The binder covers a stretch of β-sheet and an adjoining loop on the small ribosomal subunit protein eS24 from a Candidatus Bathyarchaeota archaeon. Charged and hydrophobic side chains lie side by side on the sheet, while the loop presents a proline and two leucines.

Target sequence: MVEAKIVKEVENPLLKRREILFEVPHPRGHTPSVAEAREAVSALKNAPLEAVYVLSLRSMSGRQSSIGRAHVYLSPDYAKIEPEHVRIANLPPQEKKQRKEELKKRKMEMKAKAVGGKK

The starting design is a 69-residue minibinder: PEIQIIILFNIQNNINNIAYKTVKKIKKKAKKAPPKERKKLIKTAKKTIKIDQKIDQKLDKIIIKAAAA

A model of the two together, with the target as the first chain:
Amino acid sequence: MVEAKIVKEVENPLLKRREILFEVPHPRGHTPSVAEAREAVSALKNAPLEAVYVLSLRSMSGRQSSIGRAHVYLSPDYAKIEPEHVRIANLPPQEKKQRKEELKKRKMEMKAKAVGGKK
Amino acid sequence: PEIQIIILFNIQNNINNIAYKTVKKIKKKAKKAPPKERKKLIKTAKKTIKIDQKIDQKLDKIIIKAAAA
């Protein structure tokens, strides 16, 4: 199980979320997935998973830990402002792959209609 | 390193708070405004929120790069 700790946290009342800088130790040398980090932040903040999104996760040079940015919204409803690509990136791997393929297919359909169909 | 991250967080927080106060003031004026003026004020508030979200996102990227280095 991945554990996270808060490095810095700030409230954003305009977007109704907390903006978090967190660290995830991985002493055995592998960086956790975004989905694993999302679960760790959700547990740490005692927030519903649907209200938590990890924006980025980077391993730190020379250390056996990773640093990440997360948004913890006041409720899952407010989290809908998070861009769709971020929301997809936070899904479990199998579901993420499925959603990416669906989005890519829809994007190609709309692009084809705009270019070729000019109708 | 740690000092740079603290400064970047403070800048991000200050920008967000300024935008928050601005939007709050605009929305308060919009409640008392005639319909045509109210529509313009709501549009301005939405624009302010979008700009703040873009700046916040850019600062997120800068903060993570500084923290990871």
């Amino acid at each position: 199980m991945v554990e996270a700790k808060i490095v810095k946290e700030v409230e954003n009342p305009l977007l109704k979320r907390r903006e978090i800088l967190f660290e995830v130790p991985h002493p055995r040398g592998h960086t956790p997935s975004v989905a694993e980090a999302r679960e760790a932040v959700s547990a740490l903040k005692n927030a519903p998973l649907e209200a938590v999104y990890v924006l980025s996760l980077r391993s730190m040079s020379g250390r056996q830990s990773s640093i990440g940015r997360a948004h913890v919204y006041l409720s899952p409803d407010y989290a809908k402002i998070e861009p769709e690509h971020v929301r997809i990136a936070n899904l479990p791997p199998q579901e993420k792959k499925q959603r990416k393929e669906e989005l890519k297919k829809r994007k190609m359909e709309m692009k084809a209609k705009a270019v070729g169909g000019k109708k | 390193p740690e000092i740079q991250i603290i400064i970047l967080f403070n800048i991000q927080n200050n920008i967000n708070n300024i935008a928050y106060k601005t939007v709050k003031k605009i929305k308060k004026k919009a409640k008392k405004a005639p319909p045509k003026e109210r529509k313009k004020l709501i549009k301005t508030a939405k624009k302010t929120i979008k700009i703040d979200q873009k700046i916040d996102q850019k600062l997120d990227k800068i903060i993570i790069k500084a923290a990871a280095a």

Binder helix 1 runs from target K8 and V10 to the loop at P13 and L14. Helix 2 returns from that loop, past target R17, E19 and R69, toward I67 and R58. All structures and binding effects here are computed, with none measured in a laboratory. Each design makes two replacements in the parent sequence, meaning the best binder so far.

## Design 1: N16Q and K65Y

The N16Q/K65Y mutant is expected to bind less avidly than the parent sequence. On helix 1, N16 rests against target N12, while K65 on helix 2 only grazes target R58. Glutamine keeps the amide but reaches farther, which might spoil a close fit. The variant cannot be placed reliably, however, so the cause stays open, and neither replacement is kept.

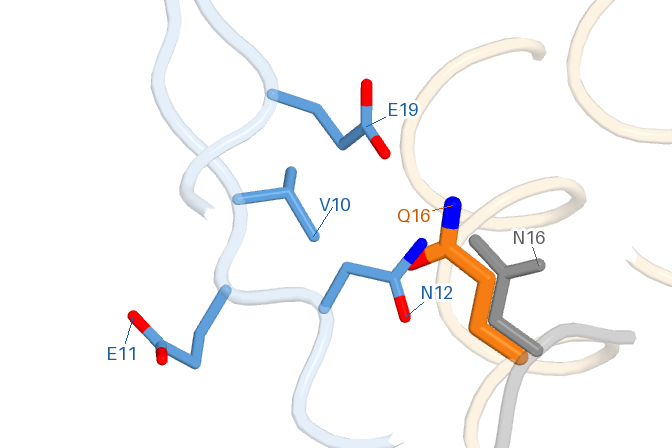
N16Q near target V10, E11, N12 and E19, with the old side chain in gray, the new one in orange and target residues in blue. The close-ups each come from a single predicted structure, whose polar contacts are dashed; a bond that most other predictions lack is treated as absent in the text.

## Design 2: I15A and D56V

With I15A and D56V, the binder is predicted to bind more strongly. Position 15 makes no lasting contact in either form. D56, on helix 2, forms a salt bridge with target R17 but sits near the negative E19. Valine gives up the bridge and packs against E19, and binder D60 also loses its close approach to that charge.

On helix 1, Q12 now meets target V10, and N16 hydrogen-bonds to target N12 and the E11 backbone. Relief of repulsion is a plausible explanation, though I15A may contribute. Both replacements enter the parent sequence.

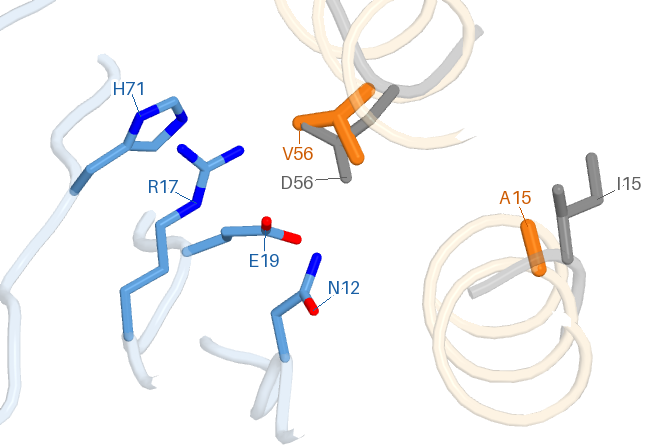
D56V and I15A, shown with target N12, R17, E19 and H71.

## Design 3: N13E and D52T

The computed effect of N13E with D52T is roughly neutral. Binder E13 settles against target V10, which asparagine only brushed. On helix 2, threonine loses the hydrogen bond from D52 to target N12 and hardly reaches the loop. A small gain may offset a small loss, and the parent sequence stays.

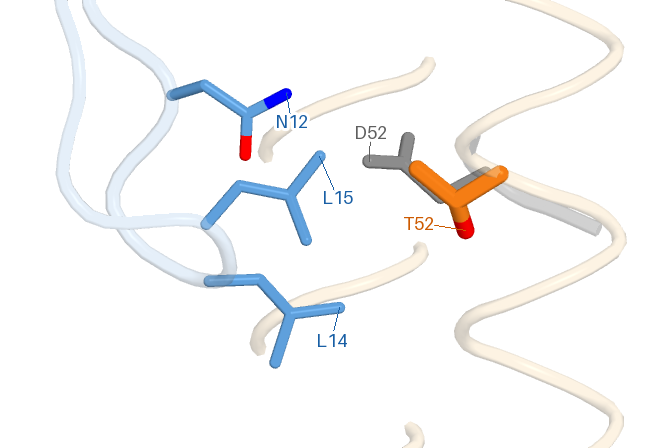
D52T beside target N12, L14 and L15.

## Design 4: I5E and F9Y

I5E with F9Y sharply weakens predicted affinity. Binder F9 lies across target K8, E9, V10 and L21, with I5 at the fringe of that patch. Both replacements bring polar groups to a partly hydrophobic surface, where shedding water could be costly. No dependable bound structure emerges to check this, and the pair is dropped.

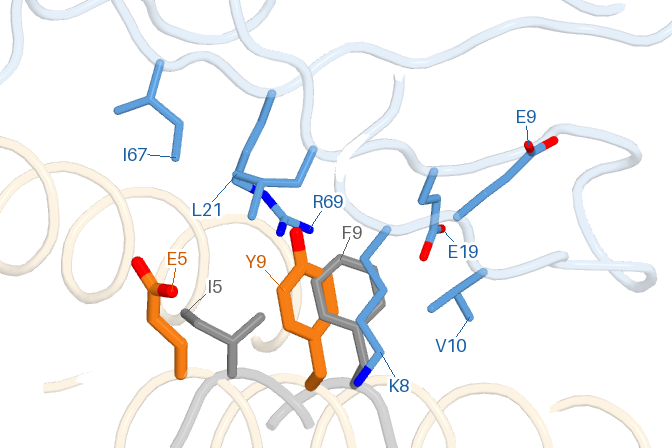
F9Y and I5E, with target residues including K8, V10, L21 and R69.

## Design 5: F9I and Y20K

F9I with Y20K is predicted to strongly disfavor complex formation. Helix 1 loses an aromatic ring over the sheet and another, Y20, against target P13 and L14. A charged, flexible lysine may cover that hydrophobic loop poorly, but the variant's placement is too uncertain to assign blame. The parent sequence is unchanged.

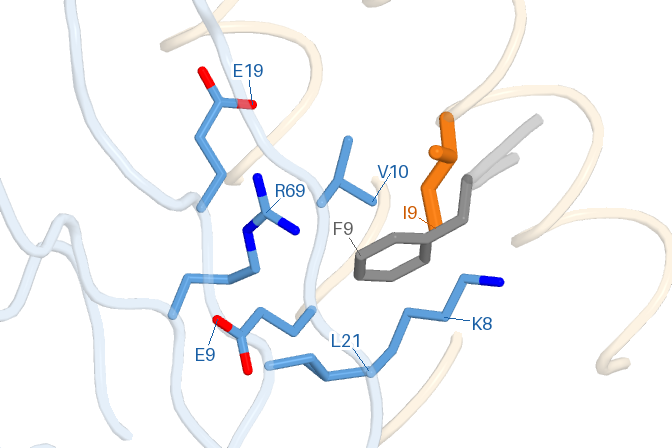
F9I among target K8, E9, V10, E19, L21 and R69.

## Design 6: V23T and I63M

The V23T/I63M mutant is expected to bind far less avidly and is set aside. In the parent sequence, V23 touches target L14, and I63 lies against target L21 and R69. Threonine puts a hydroxyl into a hydrophobic contact, and methionine trades a branched side chain for a floppier one. Either could loosen the packing, though there is no trustworthy model of the new contacts.

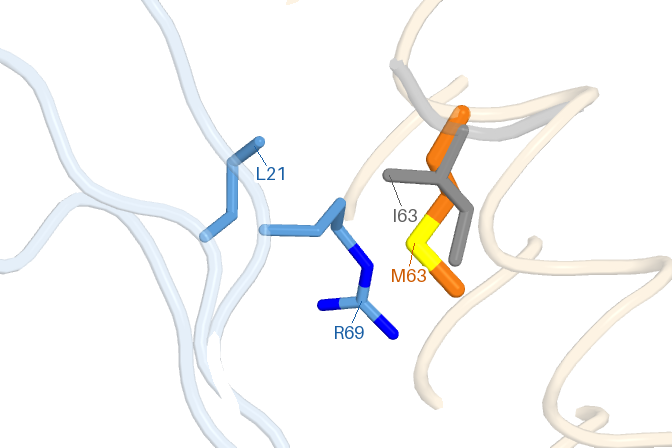
I63M near target L21 and R69, with the variant laid onto the earlier design's pose.

## Design 7: F9Y and D60E

Given F9Y and D60E, the binder is predicted to bind less strongly. Y9 adds hydrogen bonds to target R69 and the L21 backbone, while E60 preserves the aspartate's salt bridge to target R69 and hydrogen bond to H71. Only the packing of position 9 on target E9 and of Q12 on target V10 disappears. The contacts do not readily explain the decline, a reminder that extra hydrogen bonds need not help. Neither replacement is kept.

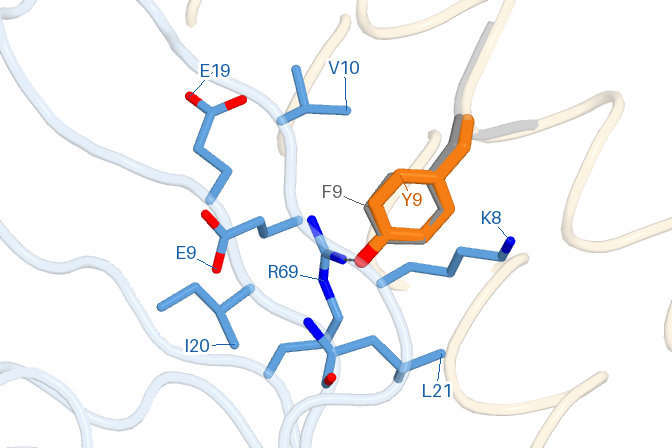
F9Y with nearby target residues, including K8, V10, L21 and R69.

## Design 8: I6D and Q12L

The modelled effect of I6D with Q12L is favorable for binding. I6, early in helix 1, only skims target K8, whereas aspartate forms a salt bridge with it. Leucine at position 12 gives up glutamine's hydrogen bonds to target E19 and R69 but stays against V10, a natural hydrophobic partner. The gain could come from the charge pair, the leucine or both, and both join the parent sequence.

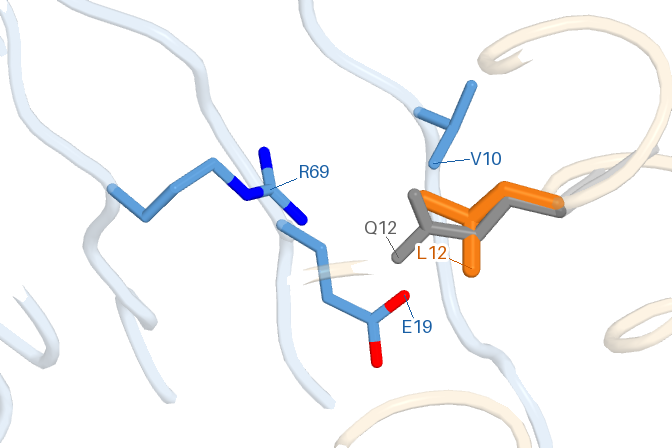
Q12L beside target V10, E19 and R69.

## Design 9: N13I and D60F

N13I with D60F greatly lowers computed affinity, so the parent sequence stays. Binder position 13 remains against target V10. F60 spreads over target E19, I20, L21 and R69, but cannot reproduce the aspartate's bonds to R69 and H71. Binder N16 also loses a hydrogen bond to target E19, and binder I63 and A67 lose some packing. Hydrophobic bulk seems a poor substitute for a matched charge here.

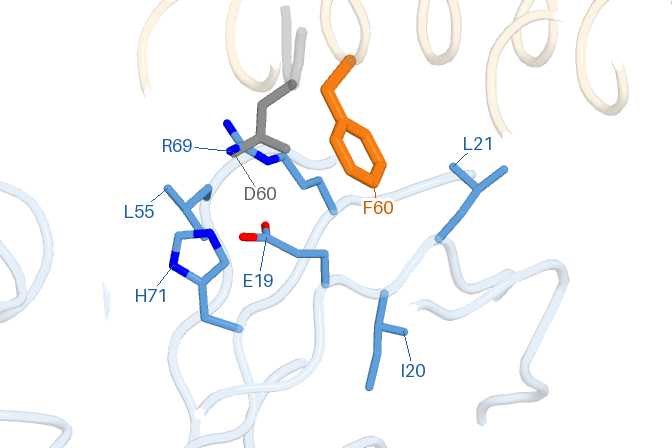
D60F among target E19, I20, L21, L55, R69 and H71.

## Design 10: D6L and A68R

D6L with A68R is expected to make complex formation much less favorable. L6 forfeits the salt bridge to target K8. At the end of helix 2, R68 gains a hydrogen bond to the target S59 backbone but brings positive charge beside target R58. Binder N16, Q53 and D60 lose contacts with target E11, L15 and H71, respectively. Poorer charge matching at either site could be responsible, and the pair is discarded.

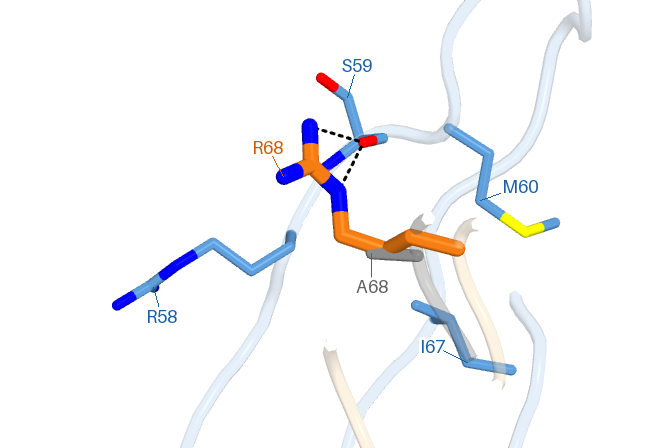
A68R near target R58, S59, M60 and I67.

## Design 11: Y20Q and D52L

The Y20Q/D52L mutant is predicted to bind much less avidly and is not kept. Q20 still reaches target P13 but no longer covers L14. L52 packs against target L14 and L15 at the cost of the hydrogen bond to N12, and contacts along binder helix 1 slip at F9, N13 and N16. The loop may need both aromatic cover and a polar partner.

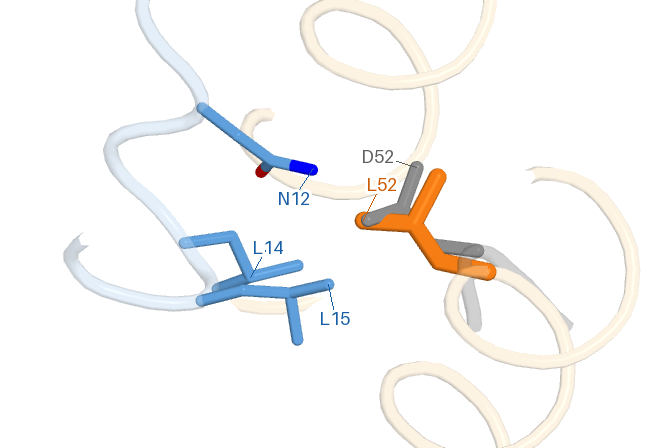
D52L beside target N12, L14 and L15.

## Design 12: D6S and N16E

If the binder takes D6S and N16E, its modelled binding becomes far weaker. Serine reduces the salt bridge with target K8 to a hydrogen bond. N16 had bonded to target N12, E19 and the E11 backbone; glutamate instead pairs with target R17 and sits near the like-charged E19. The binder shifts, and its L12 and N13 leave target V10. The new salt bridge apparently cannot repay these losses, and the parent sequence stands.

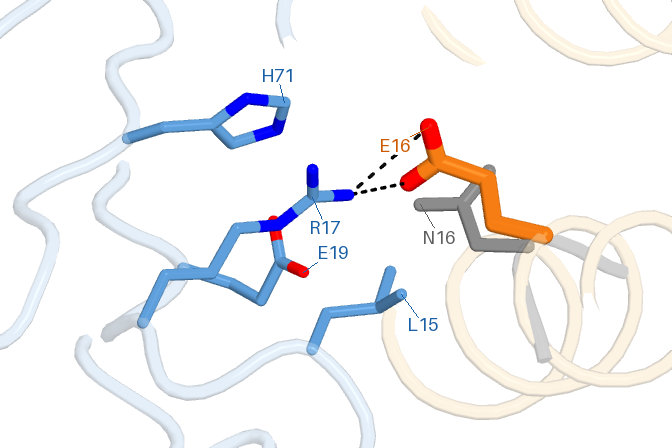
N16E near target L15, R17, E19 and H71, with the old binder laid onto the new pose.

## Design 13: N13M and Q53V

The predicted effect of N13M with Q53V is about neutral. M13 touches target V10 as asparagine did, and V53 retains glutamine's packing against target L15 and I81. These contacts seem not to require an amide, but neither replacement is carried forward.

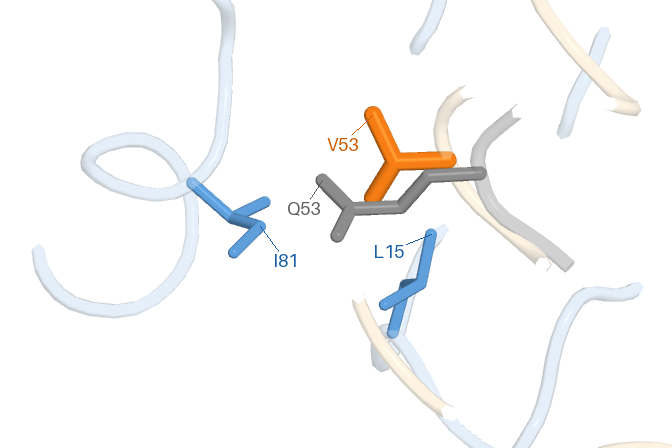
Q53V beside target L15 and I81.

## Design 14: D60N and A67R

D60N with A67R severely weakens expected affinity and is dropped. Asparagine removes the charge that pairs with target R69, while arginine puts a long, charged side chain where alanine tucks against target L21 and I67. Lost attraction and crowding are both plausible, but no reliable bound arrangement is available to distinguish them.

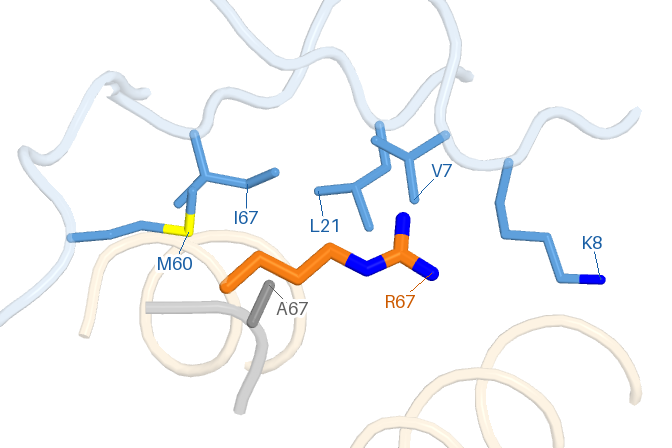
A67R near target V7, K8, L21, M60 and I67, with the variant laid onto the earlier design's pose.

## Design 15: F9A and Q53N

F9A with Q53N is predicted to leave complex formation about unaffected. A9 keeps only the contact with target K8, but binder I5 now packs against K8 and L21, perhaps filling in for the ring. N53 stays on target L15 and exchanges packing on I81 for a hydrogen bond to R17. Phenylalanine thus looks dispensable in this pairing, although the parent sequence retains it.

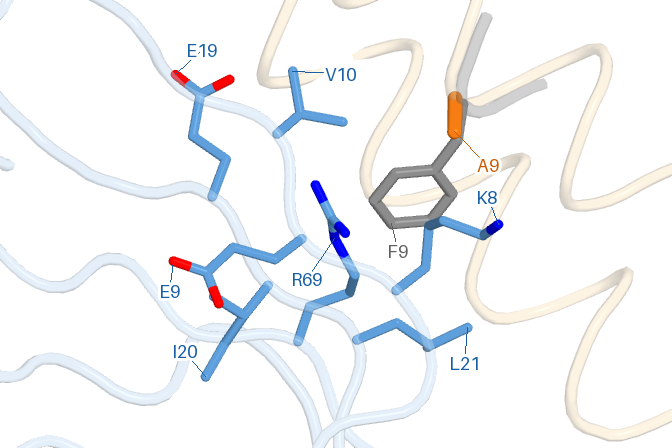
F9A with target residues including K8, E9, V10 and L21.

## Design 16: D6Y and D52Y

The D6Y/D52Y mutant is expected to bind far less avidly and is not adopted. Y6 scarcely reaches target K8, and the salt bridge is gone. Y52 keeps the contacts with target N12 and L14 and adds L15, while binder N16 and V56 lose touch with target E19 and L12 gains it. The missing charge pair fits the other results at position 6, though bulk at position 52 may also matter.

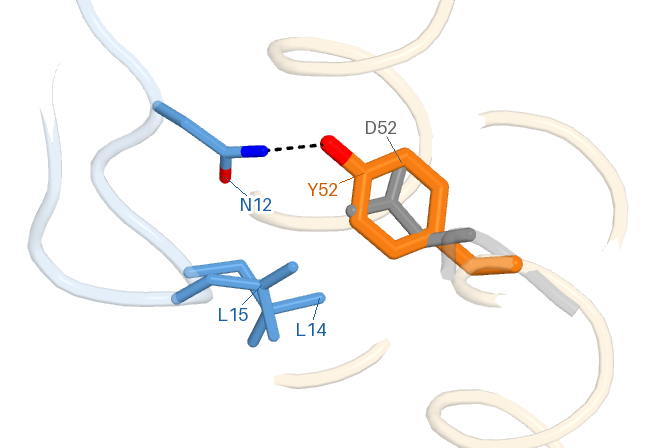
D52Y beside target N12, L14 and L15.

## What the target wants

The best sequence is design 8, which carries I6D, Q12L, I15A and D56V. It is predicted to bind far better than the start, with a confidently modelled interface.

Final sequence: PEIQIDILFNILNNANNIAYKTVKKIKKKAKKAPPKERKKLIKTAKKTIKIDQKIVQKLDKIIIKAAAA

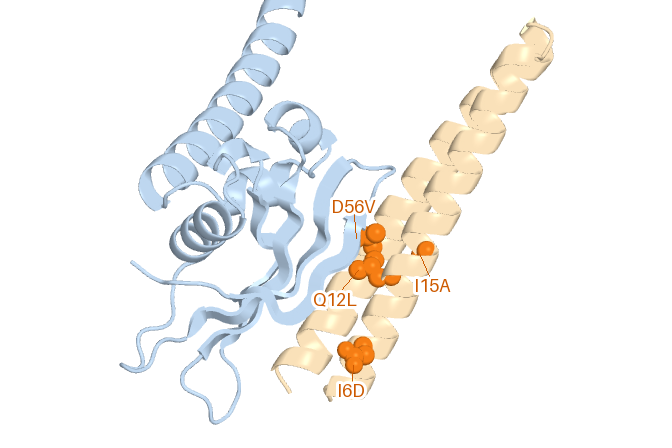
The final complex, with the target in pale blue, the binder in pale orange and side chains that differ from the start as orange spheres.

Because replacements come in pairs, preferences at single positions are inferences. The predictions favor aspartate at binder position 6, facing target K8, and at position 60, facing target R69 and H71. Every design that replaces either aspartate fares worse. Around target E19 and V10, they favor uncharged side chains: valine at 56, leucine at 12, and a hydrogen-bonding asparagine at 16 that also holds target N12.

Hydrophobic packing carries much of the remaining modelled interface. Binder Y20, V23 and I49 surround target L14, while binder I63, I64, A67 and A68 cover the sheet around target L21, I67 and R58. Positions 13 and 53 appear more tolerant. Position 9 is ambiguous, since alanine is accepted but designs with tyrosine or isoleucine lose ground.

The predictions argue against placing an acid near target E19, even to pair with R17. They also discourage arginine at the end of helix 2, large hydrophobic side chains at position 52, and more polar replacements for Y20 and V23.